Minibinder variants against a Rhabditida methionine sulfoxide reductase

A loop tryptophan, its broad indole ring available for packing, marks this site on peptide-methionine (R)-S-oxide reductase from Rhabditida, an enzyme that repairs oxidized methionine. All structures and binding effects described here were computed, not measured, and may be mistaken.

Target sequence: MSRLIGLLKSASRSMAASSRGKSAMDSLGKQDPKQVTSEEWKKVLTPLEYSVAREGGTERPFSGKFDKHFESGLYVCRCCGAQLFKSDAKFKSGCGWPAFSKSVDNDLNIVRLKDTSMGMERVEVRCKQCNAHLGHVFDDGPKETGERYCINSCSIDFEK

Starting 78-residue binder: QSEEEKLLKPVLKRFRRDWPYVKDWIKQDVSEEEILEYADKMVDEMAEIYNLKDKKKIERIKKRVKKFFLKAFRKFKQ

Co-folded model of the target and the binder:
Amino acid sequence: MSRLIGLLKSASRSMAASSRGKSAMDSLGKQDPKQVTSEEWKKVLTPLEYSVAREGGTERPFSGKFDKHFESGLYVCRCCGAQLFKSDAKFKSGCGWPAFSKSVDNDLNIVRLKDTSMGMERVEVRCKQCNAHLGHVFDDGPKETGERYCINSCSIDFEK
Amino acid sequence: QSEEEKLLKPVLKRFRRDWPYVKDWIKQDVSEEEILEYADKMVDEMAEIYNLKDKKKIERIKKRVKKFFLKAFRKFKQ
């Protein structure tokens, strides 16, 4: 019984992870984003996308195409298409980067990493499927969740 | 409270809220010009939210905000 439940949970997670939107890796003909090499990412990402999503940079504030974007739909990982945020979680934070109050299915495709760089406690968020750097999550968000995911536009894409 | 303080206080509060994230951006190779542009854009955003349309007042607020942001930027880069 418990073994079957574990298999069902694993299968459900595997199906959700493989349910992807369009992404940069589509042209590589690979199904597993964990098997994409850094060289292959460089071929399918712009220099800015690579610098941010693969090398952990941060895009210039107020420059991203999703900074003031509030259309109904789904935000997916730019690299691998994993589902990350729904439009109903997006809010105006005024910080110059896209902000979300929660992720799809409580971090289904997001991993949180402690970041002690710069002498302060921060929590980095990455795509769980391809390890793309997305941004950070803070505990100063709207009342409903108390959280603010501050996300680079060039690490995500949008689907209606 | 003066009208200037009514907009300036919220702008500085937002900057303090966002400073940990802003530091992540500016630790890259960011120029003083880029910090000044950031300050201007934040004031414009806040002026729209507070429905302030007095251009002379907005420019005075921008001057003060840029001084504050630049001081913080220089302190961080040193």

Below, residues numbered under 50 belong to the binder and all higher numbers to the target. The binder's first helix lay across that tryptophan, W97, with Y21 reaching H136, F138 and C150, while its second helix covered P61 and F62. Each variant was built on the best design so far, called the reference, and compared with it.

R14F ranked about level with the starting design. The arginine on the first helix had rested against G94, and the phenylalanine covered S93 as well, an exchange of charge for ring surface that brought no evident benefit.

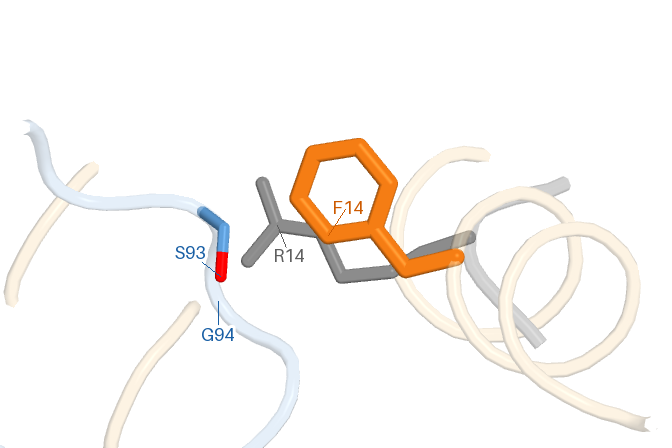
R14F beside target S93 and G94, with the old side chain gray, the new one orange and target residues blue. Here and below, any dashes link polar atoms that lie close in one sampled model; the discussion ignores those that don't recur across predictions.

K23N left the modelled interaction essentially unchanged. The shorter asparagine gave up the lysine's packing on M118 and found no lasting partner, suggesting that this first-helix contact mattered little.

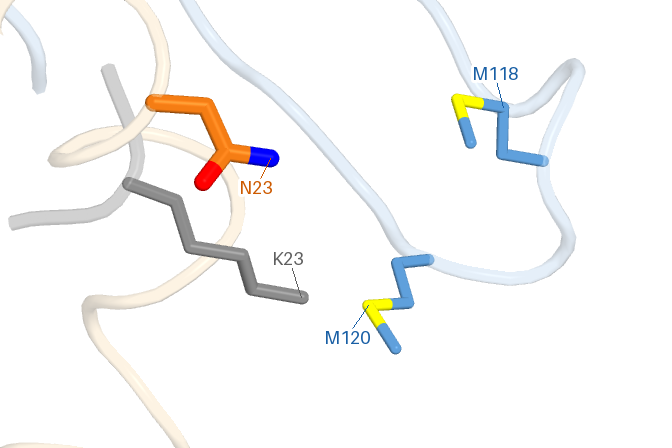
K23N with target M118 and M120.

R14S/E34D also made no appreciable difference to the ranking. Serine only grazed G94, while the aspartate on the second helix kept the salt bridge to R60 despite its shorter reach.

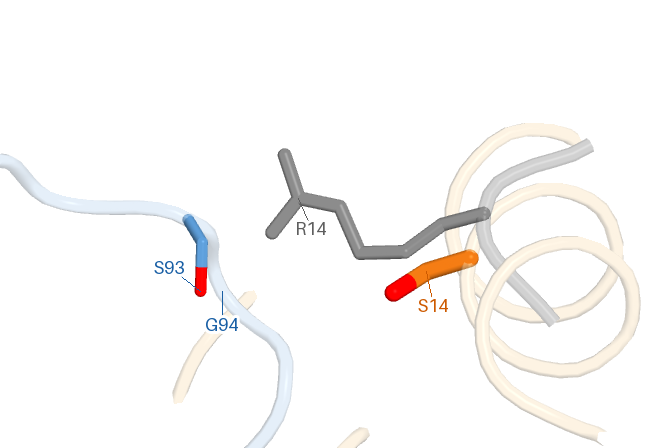
R14S with target S93 and G94.

R14F/D18Y ranked worse. F14 made only glancing contacts, and Y18 replaced the aspartate's salt bridge to R148 with packing and a hydrogen bond. Since R14F alone had been neutral, the bulky tyrosine was the likelier cause, perhaps by crowding the first helix against the target.

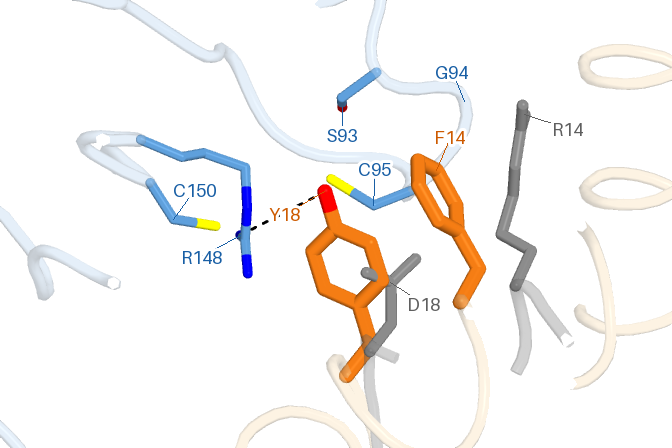
D18Y and R14F with target S93, G94, C95, R148 and C150.

With K23L/W25F, predicted affinity held steady. Leucine packed on M118 as lysine had, and the smaller ring at 25 lost T58 but kept R60 and P61. A phenylalanine apparently covered enough of this loop.

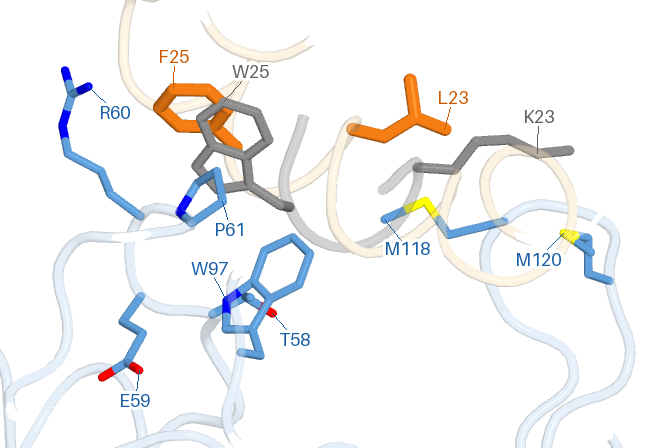
W25F and K23L with target T58, R60, P61, M118 and nearby residues.

D24N/E45Y strengthened the modelled interaction and became the reference. On the first helix, N24 traded a salt bridge with R122 for hydrogen bonds to R122 and H136. On the second, Y45 gave up a salt bridge with K68 and packed against F62 and G94. An aromatic ring can bury surface against both a phenylalanine and the exposed backbone of a glycine, although this pair alone could not show which mutation helped.

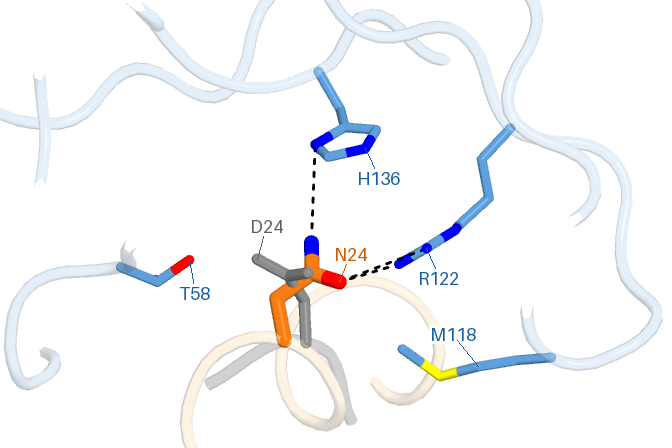
D24N with target T58, M118, R122 and H136.

R17E/M42L was expected to reduce affinity. R17 had hydrogen-bonded to the S93 backbone and lain against D140, whereas the glutamate lost both contacts and brought a negative charge near that aspartate. L42 still packed on F62 like the methionine, so the charge reversal seemed the more plausible explanation.

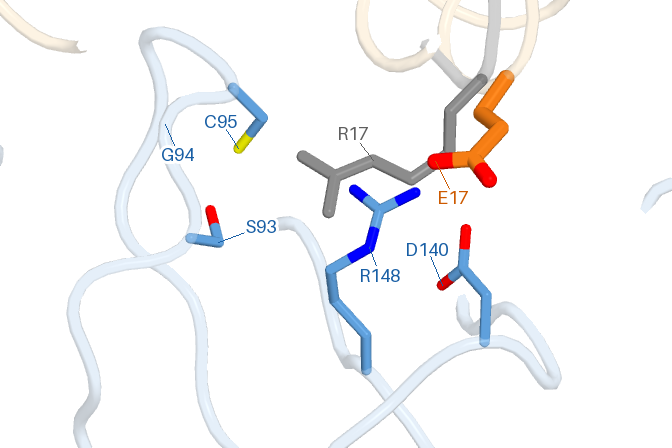
R17E with target S93, G94, C95, D140 and R148.

D18P/Y21L ranked worse. The binder shifted, P18 lost the hold on C95 and R148, and L21 retained only W97 from the tyrosine's extensive pocket. Proline may have distorted the helix, and the branched leucine may have been too short to fill the pocket, but the two effects could not be separated.

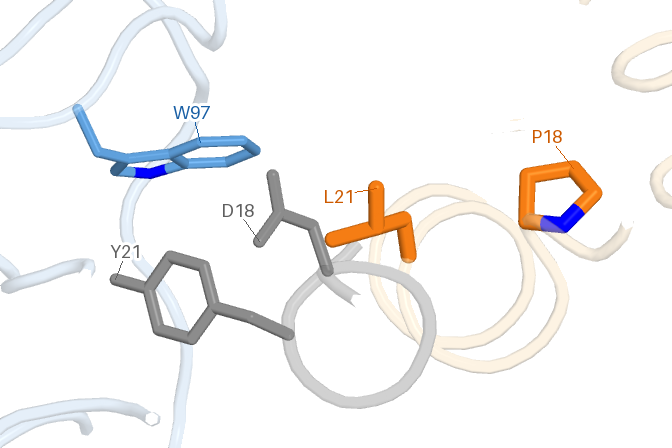
Y21L and D18P with target W97, the old binder superimposed on the new pose.

K41L ranked far worse, and no reliable binding mode emerged. The lysine on the second helix had packed on F62 while sitting near the like-charged R60. Leucine might have seemed well suited to that setting, and the contacts did not explain the loss.

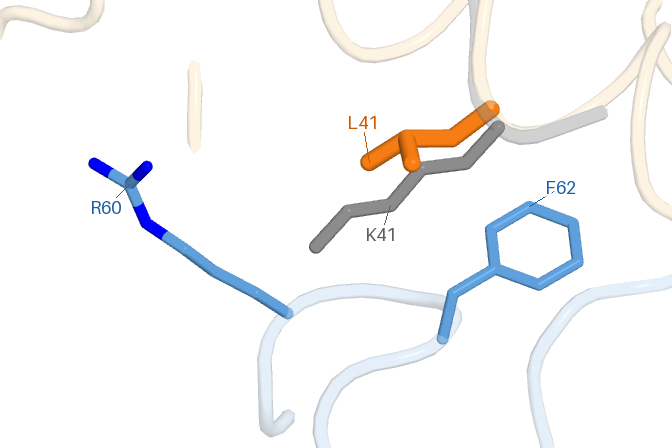
K41L with target R60 and F62.

Y21M was expected to enhance affinity and was carried forward. Methionine lost the tyrosine's contact with T58 and its hydrogen bond to N152, but kept W97, G135, H136, F138 and C150. Its flexible, unbranched chain probably fitted the pocket more easily, which would suit an enzyme that acts on oxidized methionine. Nearby, R14 gained a salt bridge to D140.

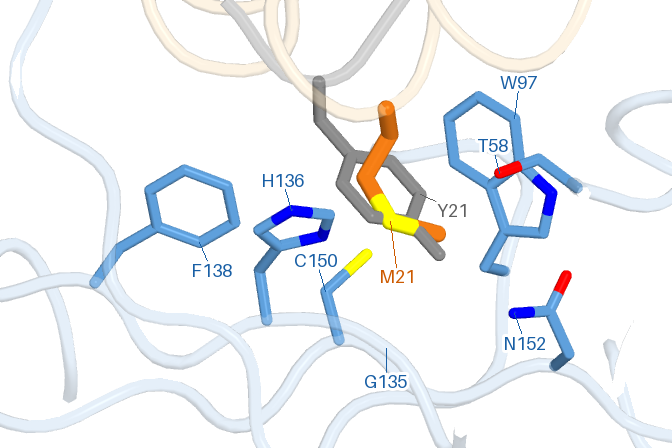
Y21M with target T58, W97, G135, H136, F138, C150 and N152.

The modelled interaction got weaker with R14V/K41R. By now R14 engaged the S93 backbone, C95 and D140, and valine merely brushed G94. R41 kept the F62 packing and added a hydrogen bond to its backbone, but placed its charge near R60. Either mutation could have been responsible, as R14 had more to lose than in the starting design.

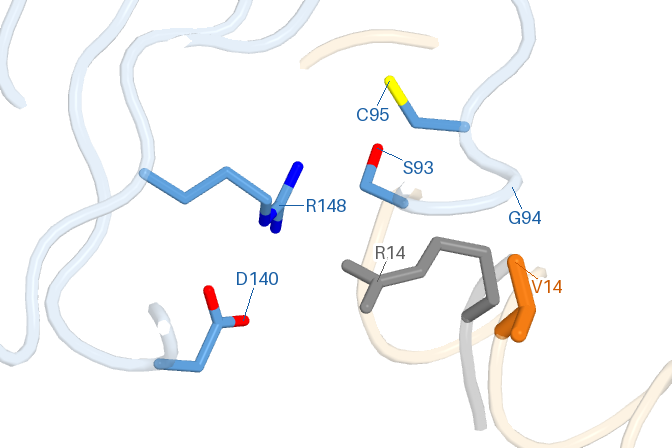
R14V with target S93, G94, C95, D140 and R148.

K41L, tried again on the reference containing M21, ranked worse. This time leucine packed on F62 just as lysine had, but R14 lost C95 and D140, and Y45 lost K92. The lysine may therefore have helped position the binder in a way that its direct contact did not reveal.

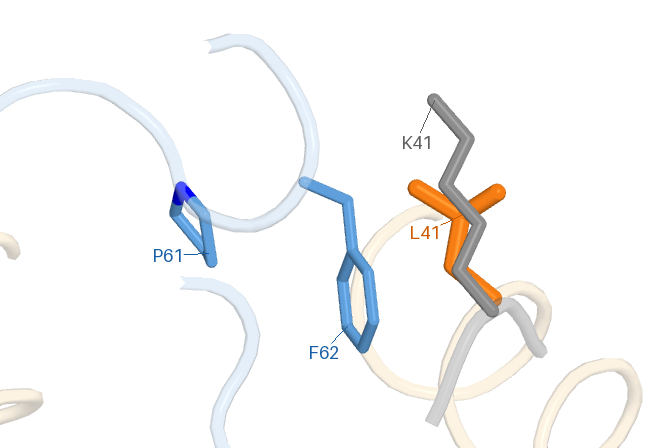
K41L with target P61 and F62.

K23H/I49L produced no real change in rank. Histidine exchanged packing on M118 for a hydrogen bond to R122. On the second helix, L49 settled against K92, which isoleucine had only skimmed, but Y45 lost that same contact, so the changes may have cancelled.

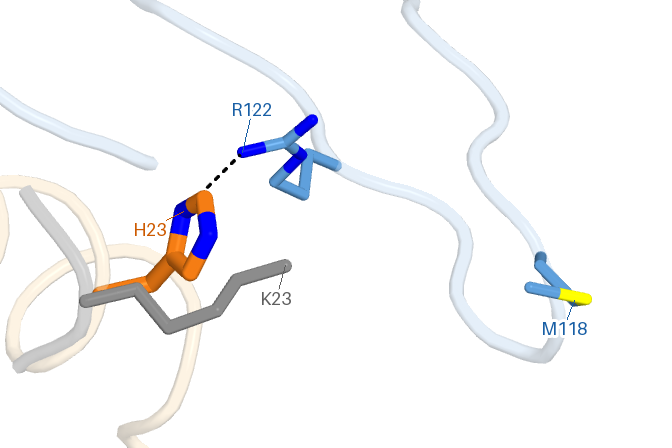
K23H with target M118 and R122.

K41E was expected to reduce affinity sharply. Where lysine had packed on F62, glutamate left the complex without a dependable pose. An acid might have been expected to suit the nearby R60, so simple charge pairing across the interface did not account for the result.

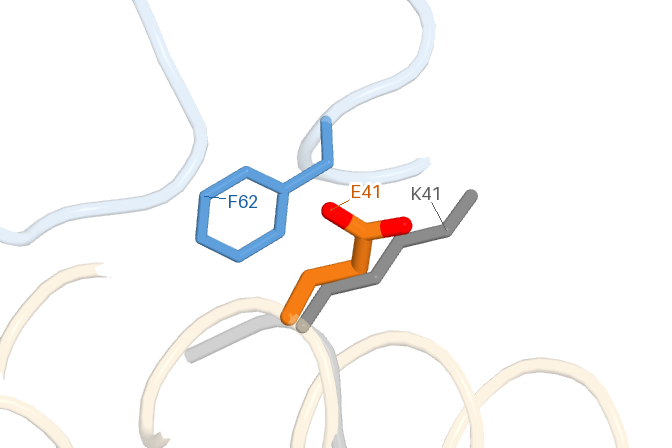
K41E with target F62, the variant superimposed on the earlier design's pose.

V22A/Q28M made the modelled interaction much weaker. Alanine no longer reached W97 as valine had. In the loop after the first helix, methionine lost the glutamine's packing on G57 and could not replace its hydrogen bond to the T58 backbone. R14 also came away from G94 and C95, suggesting a wider loosening.

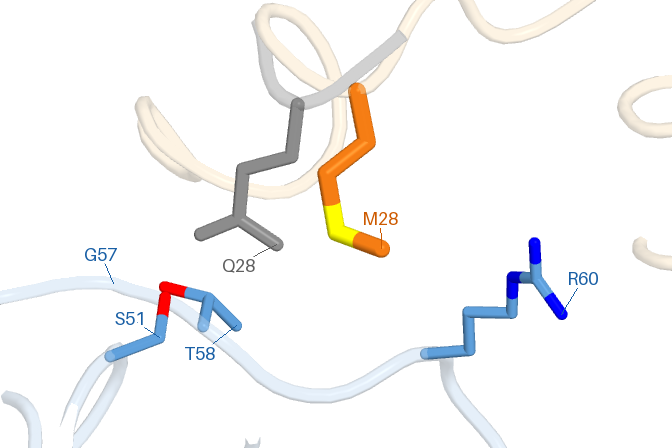
Q28M with target S51, G57, T58 and R60.

D18S/E34D ranked far better and became the reference. S18 hydrogen-bonded to R148 in place of the salt bridge, and D34 lost what little contact the glutamate still had with R60. R14 gained a hydrogen bond to the D140 backbone, Y38 gained one to the C95 backbone, and M21 reached T58. A small polar residue at 18 may have let the helix seat better, consistent with the earlier results for tyrosine and proline. E34D had been part of a neutral pair before, but neither mutation was tested alone.

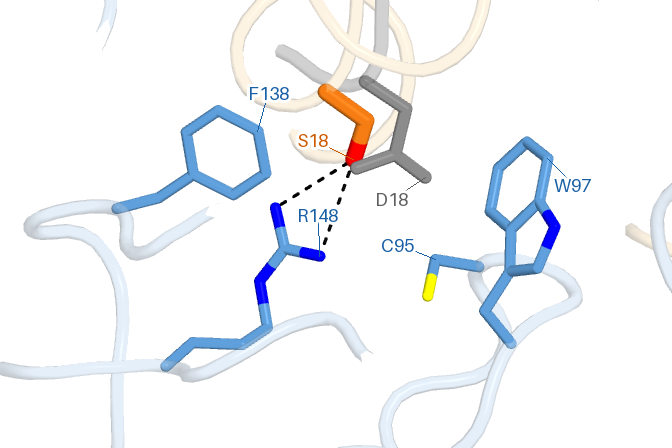
D18S with target C95, W97, F138 and R148.

Q28T ranked about the same as the reference. Threonine dropped the hydrogen bond to the T58 backbone and had no stable target contact. That bond thus looked dispensable, which pointed to V22A in the earlier pair, though a specific penalty for M28 remained possible.

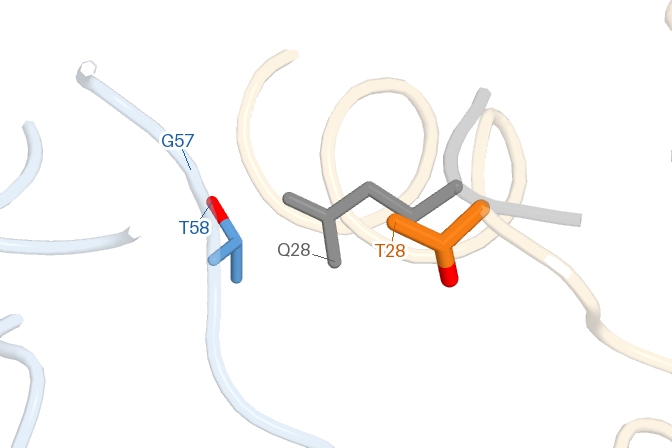
Q28T with target G57 and T58.

N24D, a return to the starting residue, left predicted affinity much as it was. The asparagine had come to touch T58, R122 and H136 only lightly, and aspartate restored the salt bridge to R122. This hinted that E45Y had supplied the earlier gain, although the surrounding design had since changed.

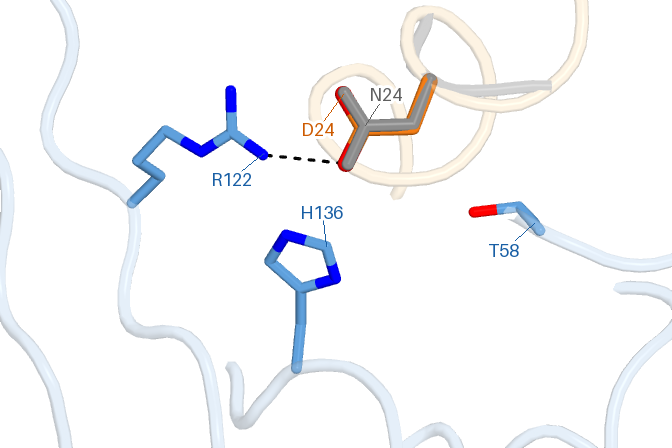
N24D with target T58, R122 and H136.

The best design carried D18S/Y21M/D24N/E34D/E45Y. It ranked far better than the start, and its interface was predicted with confidence.

Final sequence: QSEEEKLLKPVLKRFRRSWPMVKNWIKQDVSEEDILEYADKMVDYMAEIYNLKDKKKIERIKKRVKKFFLKAFRKFKQ

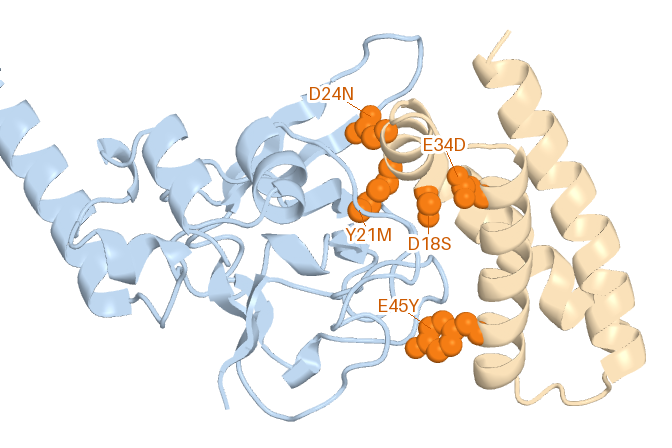
The final complex, with the target pale blue, the binder pale orange and the side chains that differ from the start as orange spheres.

The predictions favored a hydrophobic center on the first helix, with a flexible methionine at 21 against W97 and C150, valine at 22 on W97, and an aromatic residue at 25 over R60 and P61. Beside it, they favored a small polar side chain at 18 facing R148, and arginines at 14 and 17 facing D139 and D140. On the second helix, they favored Y38, K41, M42 and Y45 gathered around F62, with the lysine retained. Positions 23, 24 and 28 tolerated the polar substitutions tried. Leucine or glutamate at 41 were the clearest things to avoid. On the evidence of paired mutations only, the predictions also disfavored an acid at 17, tyrosine or proline at 18, leucine at 21 and alanine at 22.